Fitting a minibinder to 5-hydroxyisourate hydrolase

A tryptophan sat in a loop just ahead of the last strand of the target, a fungal 5-hydroxyisourate hydrolase, and a 75-residue minibinder was modelled against that loop and strand. All structures and outcomes here came from computer prediction, and real binding may differ.

Target sequence: MSQPSSASQRLETITAHMATTPAEKPPVTCHVLDTTIGRPASDIKCTLLQFPEGKLGIEATADELATGTTNQDGRVTSWSGEKLKLQDGAVYKIRFEVEEYFKRSGQETFFPFVEITFRVRSTQEHYHVPLLLAGWSYSTYRGS

Starting binder: GGPSEEEIEKTLEANEAFLKKASKKGYRITSIERLSEKSDVYLISFETKKGDFFKILNAPKKLAEKVIELAKKYQ

Computed backbone of the complex, before any changes:
């Protein structure tokens, strides 16, 4: 294989490599870790919702876009319906149905559900939403 | 009810494990803020070599205070 000899050839090589990587991965994934037991939290129903453009006040409501369920690794890696498409600058939230999860193990929780709201700045990026969950606390995090 | 003593202990252990891992990666806490006087939601901000990193904590007041006191030891 000859070495790339120009910027155009290097760009084509880079573009081809990018085209063979996680195209099957949805633009949003989430992960739930049950921090009380140090294990993934499986079978949590999650709903991805989108806020209407320009409506983020206290009375704003988001519309359901897709649903998913955490797998044995505590992750949602696929969503219901057609291929998920996000919009630059749009605001979304994920609703985690955590109460049912705790009820299955006979545990109480402070939370009837957990919602994490996030803004998509660029649809060229993948968005991963972690939830560190316990019965009376949760955390999420994001690097800039 | 509220969280049992075991729940409190496990929560503190998990948060300290997170803080130790963050510290080993060179993350430095730059602020710990309550998001409003009317909420028990805290924002813990870290500076890293690649930029800012943020962690949100939501817990009942007394549990959140214990976690925040723990976080201050890593500040």
């Amino acid at each position: 294989m000859s070495q790339p000899s120009s910027a155009s050839q290097r760009l084509e090589t880079i573009t081809a490599h990018m085209a063979t990587t996680p195209a099957e991965k949805p633009p949003v994934t989430c992960h739930v870790l049950d921090t009380t037991i140090g294990r993934p939290a499986s079978d949590i129903k999650c709903t991805l919702l989108q806020f209407p453009e320009g409506k983020l006040g206290i009375e704003a409501t988001a519309d359901e876009l897709a649903t998913g369920t955490t797998n044995q690794d505590g992750r949602v890696t696929s969503w219901s319906g057609e291929k998920l498409k996000l919009q630059d600058g749009a605001v979304y939230k994920i609703r985690f149905e955590v109460e049912e999860y705790f009820k299955r193990s006979g545990q109480e929780t402070f939370f009837p559900f957990v919602e994490i709201t996030f803004r998509v700045r660029s649809t060229q990026e993948h968005y991963h939403v972690p939830l560190l969950l316990a019965g009376w606390s949760y955390s999420t995090y994001r690097g800039s | 009810g509220g969280p049992s003593e075991e729940e409190i202990e496990k929560t503190l252990e998990a948060n300290e494990a997170f803080l130790k891992k963050a510290s080993k990666k060179g993350y430095r806490i730059t602020s710990i803020e309550r998001l409003s006087e009317k909420s028990d939601v805290y924002l813990i901000s870290f500076e890293t070599k690649k930029g800012d990193f943020f962690k949100i904590l939501n817990a009942p007041k007394k549990l959140a205070e214990k976690v925040i006191e723990l976080a201050k030891k890593y500040q």

At the start, the binder's third strand paired with the target's, with backbone hydrogen bonds from binder F54, I56 and N58 to target R142, T140 and Y138, respectively. Binder P3, E7, P60 and L63 surrounded the tryptophan, W136. Each candidate was built from and compared with the current lead, initially this design. Every replacement was in the binder.

The loop replacement P3V was disfavored by the calculation. Proline had rested against target W136, and with valine the binder could not be placed reliably. The rigid ring may have helped shape the start of the first helix.

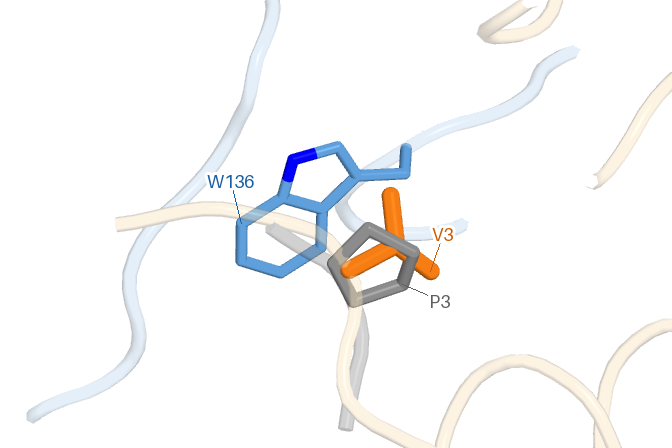
P3V overlaid on the earlier pose near target W136, with the old side chain gray, the new one orange and target residues blue. These views use one predicted model apiece and draw its polar contacts as dashes; the text goes by what most predictions agree on, which may be fewer bonds.

The calculation also disfavored N58Y, in the third strand. Asparagine had hydrogen-bonded to target Y138 in addition to pairing with its backbone. The candidate's position was uncertain, and tyrosine was perhaps too bulky here.

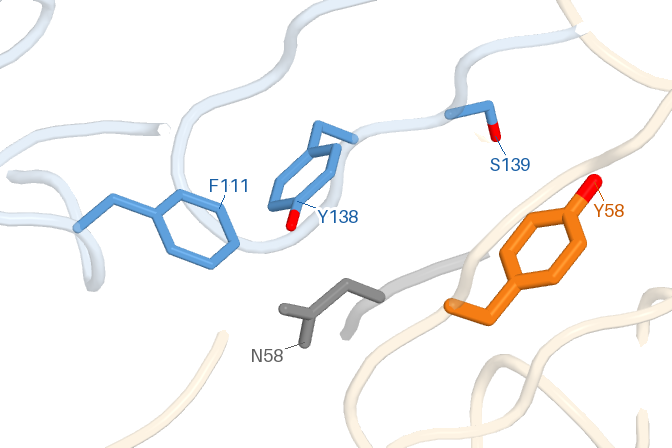
N58Y overlaid on the earlier pose, with target F111, Y138 and S139.

D52E, at the start of that strand, left the result about the same, and the lead stood. Both residues bonded to target S144 through their backbone, which probably made side-chain length unimportant.

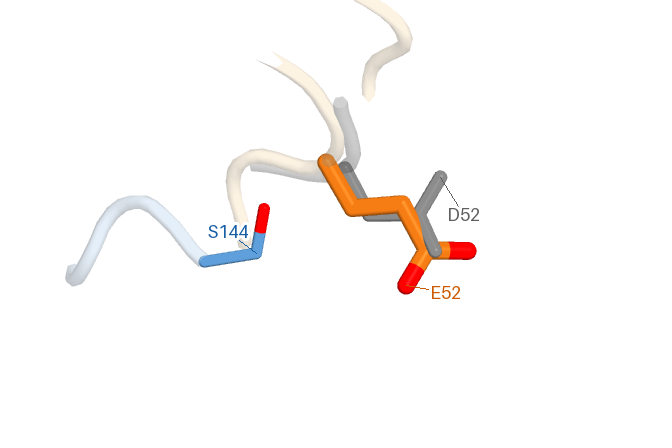
D52E beside target S144.

F18L in the first helix, combined with I56L and N58V in the third strand, was favored by the calculation and gave a new lead. At position 18, leucine kept the contact with target L132 but lost Y141. The binder shifted so that its strand paired one residue along: target R142, T140 and Y138 now bonded to binder F53, K55 and L57. Binder L56 and V58, released from pairing, lay against target S139 and S137, and binder V41 reached target F110. The new register may have fitted better, but no single replacement could be credited.

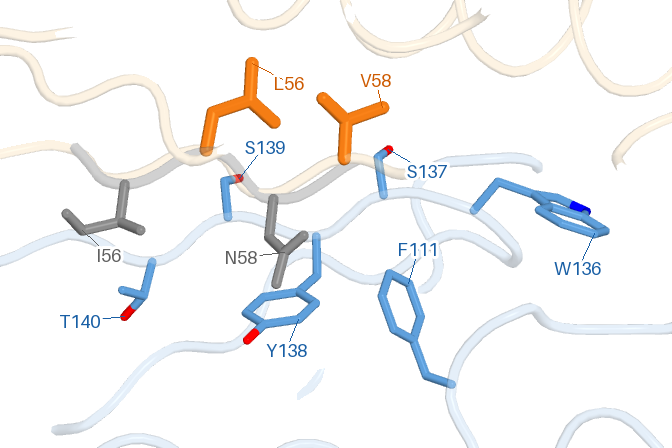
I56L and N58V with target F111 and W136 through T140.

Together, K20E and K25S in the first helix were strongly disfavored, and no dependable pose emerged. Neither lysine had touched the target consistently, so contacts offered no explanation. A change in charge or helix stability was possible.

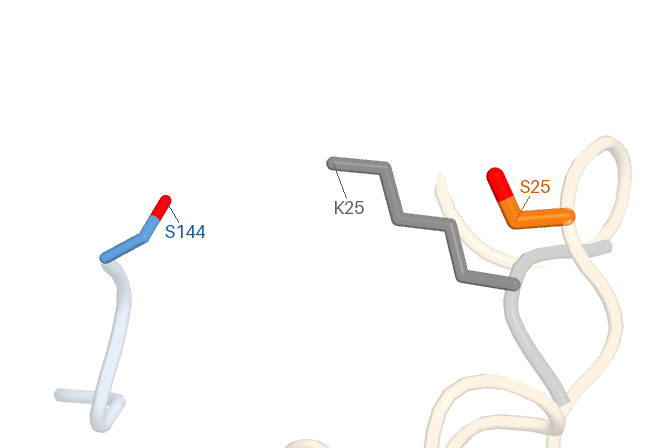
K25S with target S144.

A candidate pairing K25N with F53G was disfavored by the calculation and had no well-defined placement. Binder F53 had lain against target Y141 and R142 while bonding to the R142 backbone. Glycine removes the ring and tends to loosen strands, a plausible cause, although K25N may have contributed.

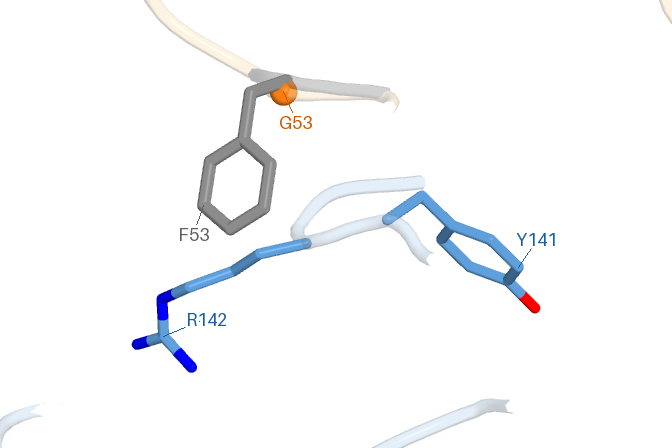
F53G overlaid on the earlier pose, with target Y141 and R142.

The calculation strongly disfavored the adjacent strand replacements L56Y and L57M. Binder L56 had touched target S139, while L57 had both paired with and leaned against target Y138. The model no longer settled on a pose, perhaps because a larger ring and a more flexible side chain disturbed the middle of the pairing.

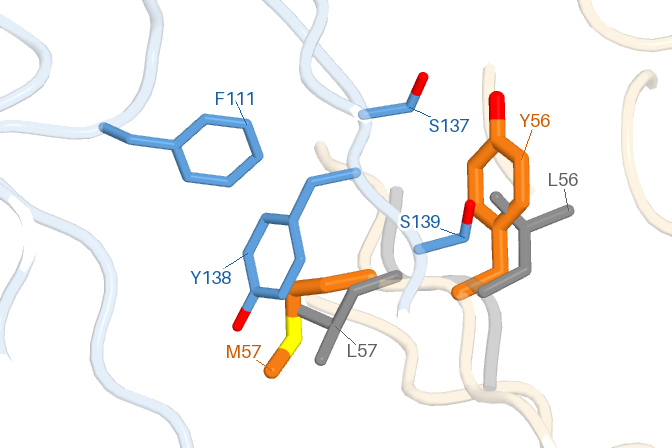
L56Y and L57M overlaid on the earlier pose, with target F111, S137, Y138 and S139.

E7M in the first helix, with F54Y and L56W in the strand, was disfavored. Methionine kept the contact with target W136 and removed a negative charge near target E108, which might have been expected to help. However, position 54 kept only Y141 of its partners S139 and Y141, and although W56 still touched S139, binder F53 lost Y141. The larger rings may have crowded the strand.

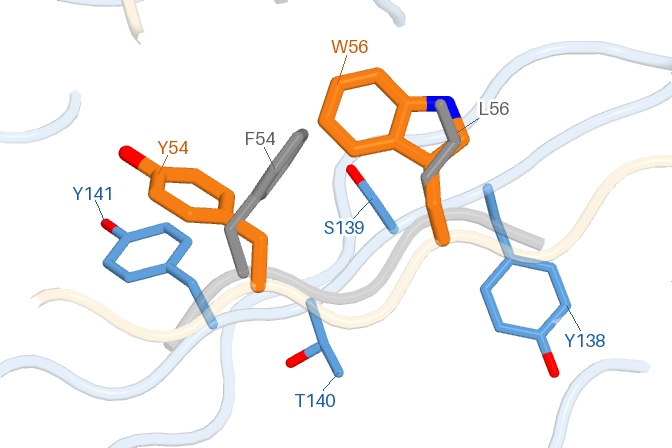
F54Y and L56W with target Y138 through Y141, the old binder overlaid on the new pose.

On its own, L56F was disfavored by the calculation, leaving the binder's position unresolved. Since the tyrosine and tryptophan candidates had also fared poorly, the space beside target S139 seemed ill suited to an aromatic ring.

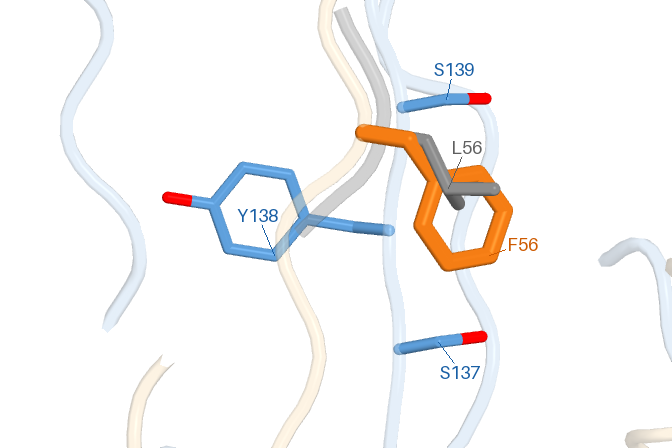
L56F overlaid on the earlier pose, with target S137, Y138 and S139.

L56I, restoring the original residue, was favored and became the current lead. Isoleucine only grazed target S137 through S139, but binder L57 gained a backbone hydrogen bond to S137 and binder K10 touched target T36. A compact, beta-branched side chain probably helped by supporting the strand's shape.

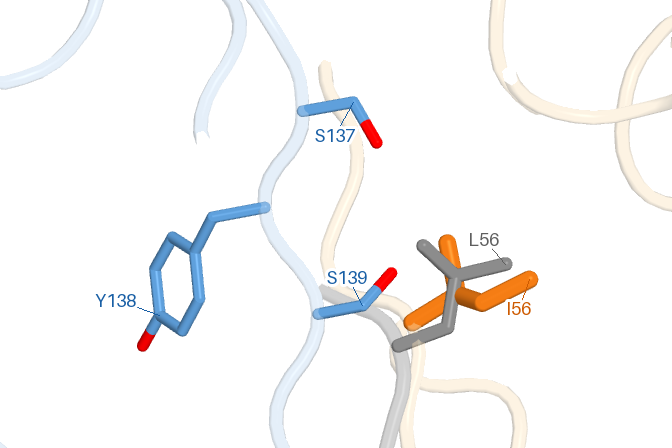
L56I with target S137, Y138 and S139.

The charge reversal K55E was strongly disfavored by the calculation. Glutamate kept the backbone pairing with target T140 and added side-chain contact there. On either side, though, binder F53 lost its side-chain contacts with target Y141 and R142, and binder L57 lost its bond to S137, suggesting a poorer fit along the strand.

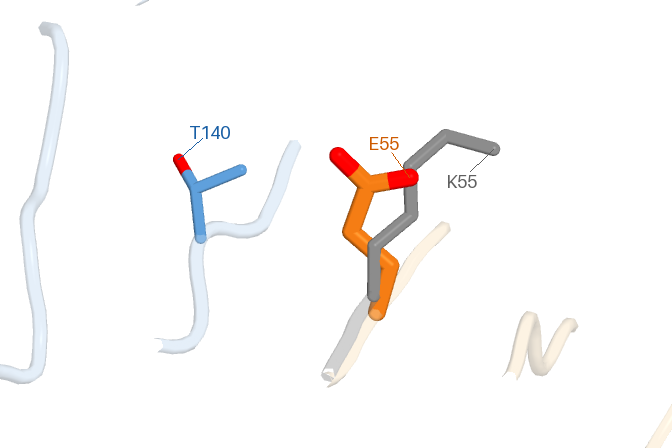
K55E beside target T140.

When K55E was combined with the loop replacement P60N, the calculation favored the pair, and both entered the lead. Position 55 still paired with target T140, and asparagine touched W136 as proline had. Binder A59 gained target F111, although F53 lost Y141. Only P60N distinguished this candidate from the previous one, so it accounted for the turnaround, possibly by letting the loop relax against the target.

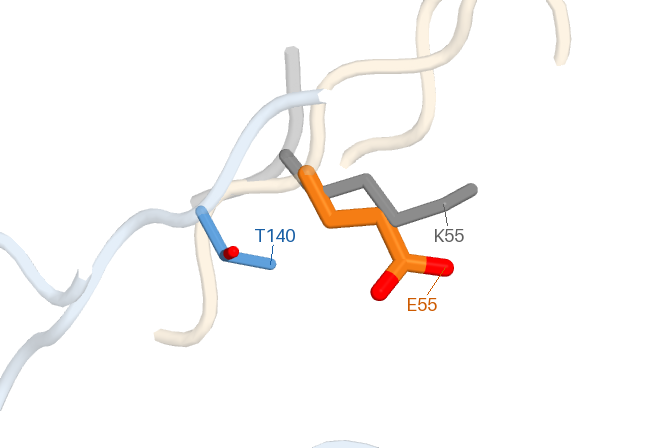
K55E, from the candidate with P60N, beside target T140.

E55P was strongly disfavored. Proline still touched target T140, but it has no backbone amide hydrogen to donate. The pairing with T140 vanished, as did that between binder F53 and target R142, which likely explained the decline.

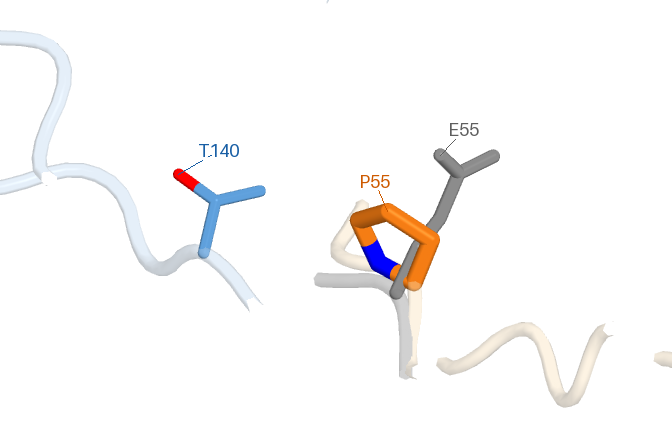
E55P beside target T140, the old binder overlaid on the new pose.

Next, E55K with V67T in the second helix was favored by the calculation and carried forward. Lysine kept the backbone pairing with target T140, and position 67 made no lasting target contact before or after. Binder F53 recovered target Y141 and binder L63 touched W136, but these gains could not be assigned to either replacement alone.

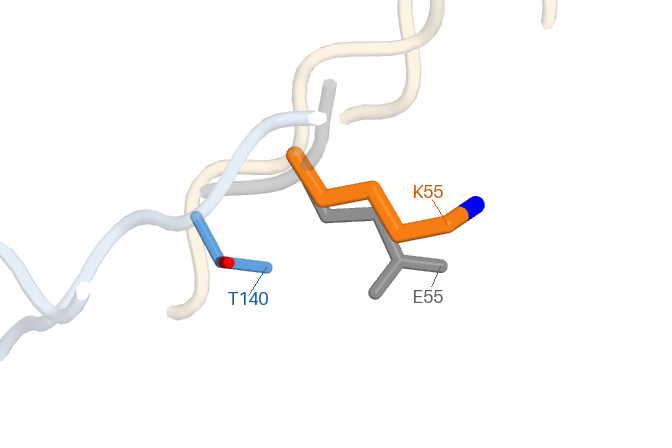
E55K beside target T140.

The calculation disfavored V58D. Valine had only brushed target W136 and S137, whereas aspartate formed a hydrogen bond to S137. Farther along, however, binder F53 lost its side-chain contacts with Y141 and R142, and F54 lost S139. Aspartate is a poor strand former, and its new bond apparently did not make up for those losses.

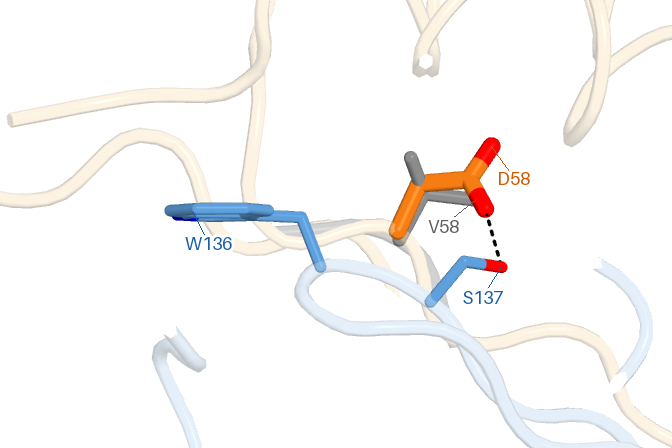
V58D with target W136 and S137, the old binder overlaid on the new pose.

I8A with K55E made little difference, so the lead was retained. Position 8, in the first helix, had no persistent target contact, and position 55 still paired with T140. Binder N15 gained a hydrogen bond to target S137, while F53 lost Y141 and L63 lost W136. The effect of glutamate at 55 evidently depended on the surrounding sequence.

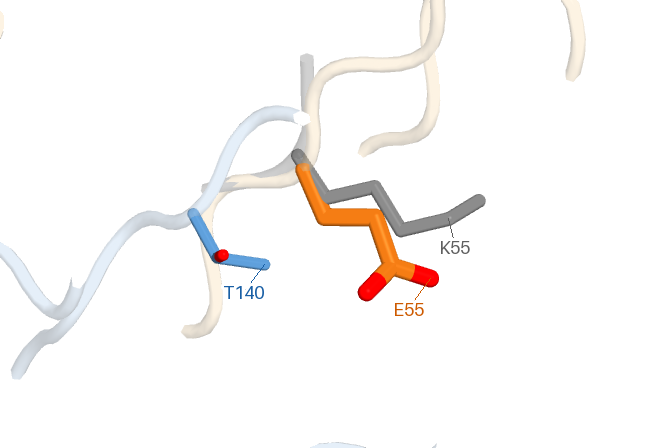
K55E, from the candidate with I8A, beside target T140.

F53L with L57Q was strongly disfavored by the calculation. Both positions kept their backbone bonds, and glutamine added a hydrogen bond to target Y138. Yet position 53 lost its side-chain contacts with Y141 and R142, and position 57 lost target F111. Backbone pairing seemed insufficient without hydrophobic contact beside it, although the two replacements were not separated.

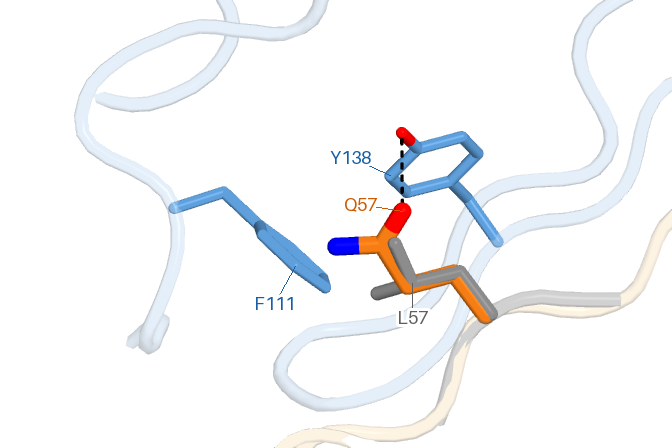
L57Q with target F111 and Y138, the old binder overlaid on the new pose.

The best design overall was therefore the lead produced by E55K and V67T. It differed from the start by F18L, N58V, P60N and V67T, was strongly favored over it, and had a confidently predicted interface.

Final binder: GGPSEEEIEKTLEANEALLKKASKKGYRITSIERLSEKSDVYLISFETKKGDFFKILVANKKLAEKTIELAKKYQ

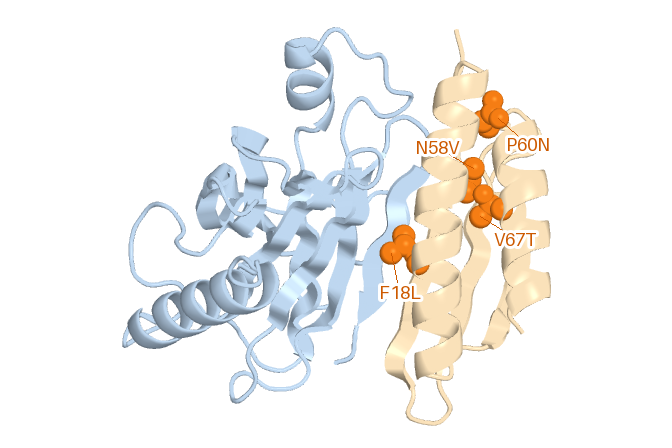
The final complex, with the target pale blue, the binder pale orange and side chains that differ from the start as orange spheres.

For this target, the predictions favored a binder strand with positions 53, 55, 57 and 59 paired to target R142, T140, Y138 and W136. They favored phenylalanines at 53 and 54 against Y141, leucine at 57 against F111 and Y138, and compact, beta-branched residues at 56 and 58. Position 55 needed a free backbone amide, with lysine more dependable than glutamate. In the best model, binder P3, E7, A59, N60 and L63 gathered around W136, while L18 covered L132 and V41 met F110. The predictions argued against proline at 55, aromatic rings at 56, aspartate at 58, and trading hydrophobic contact along the strand for an extra side-chain hydrogen bond.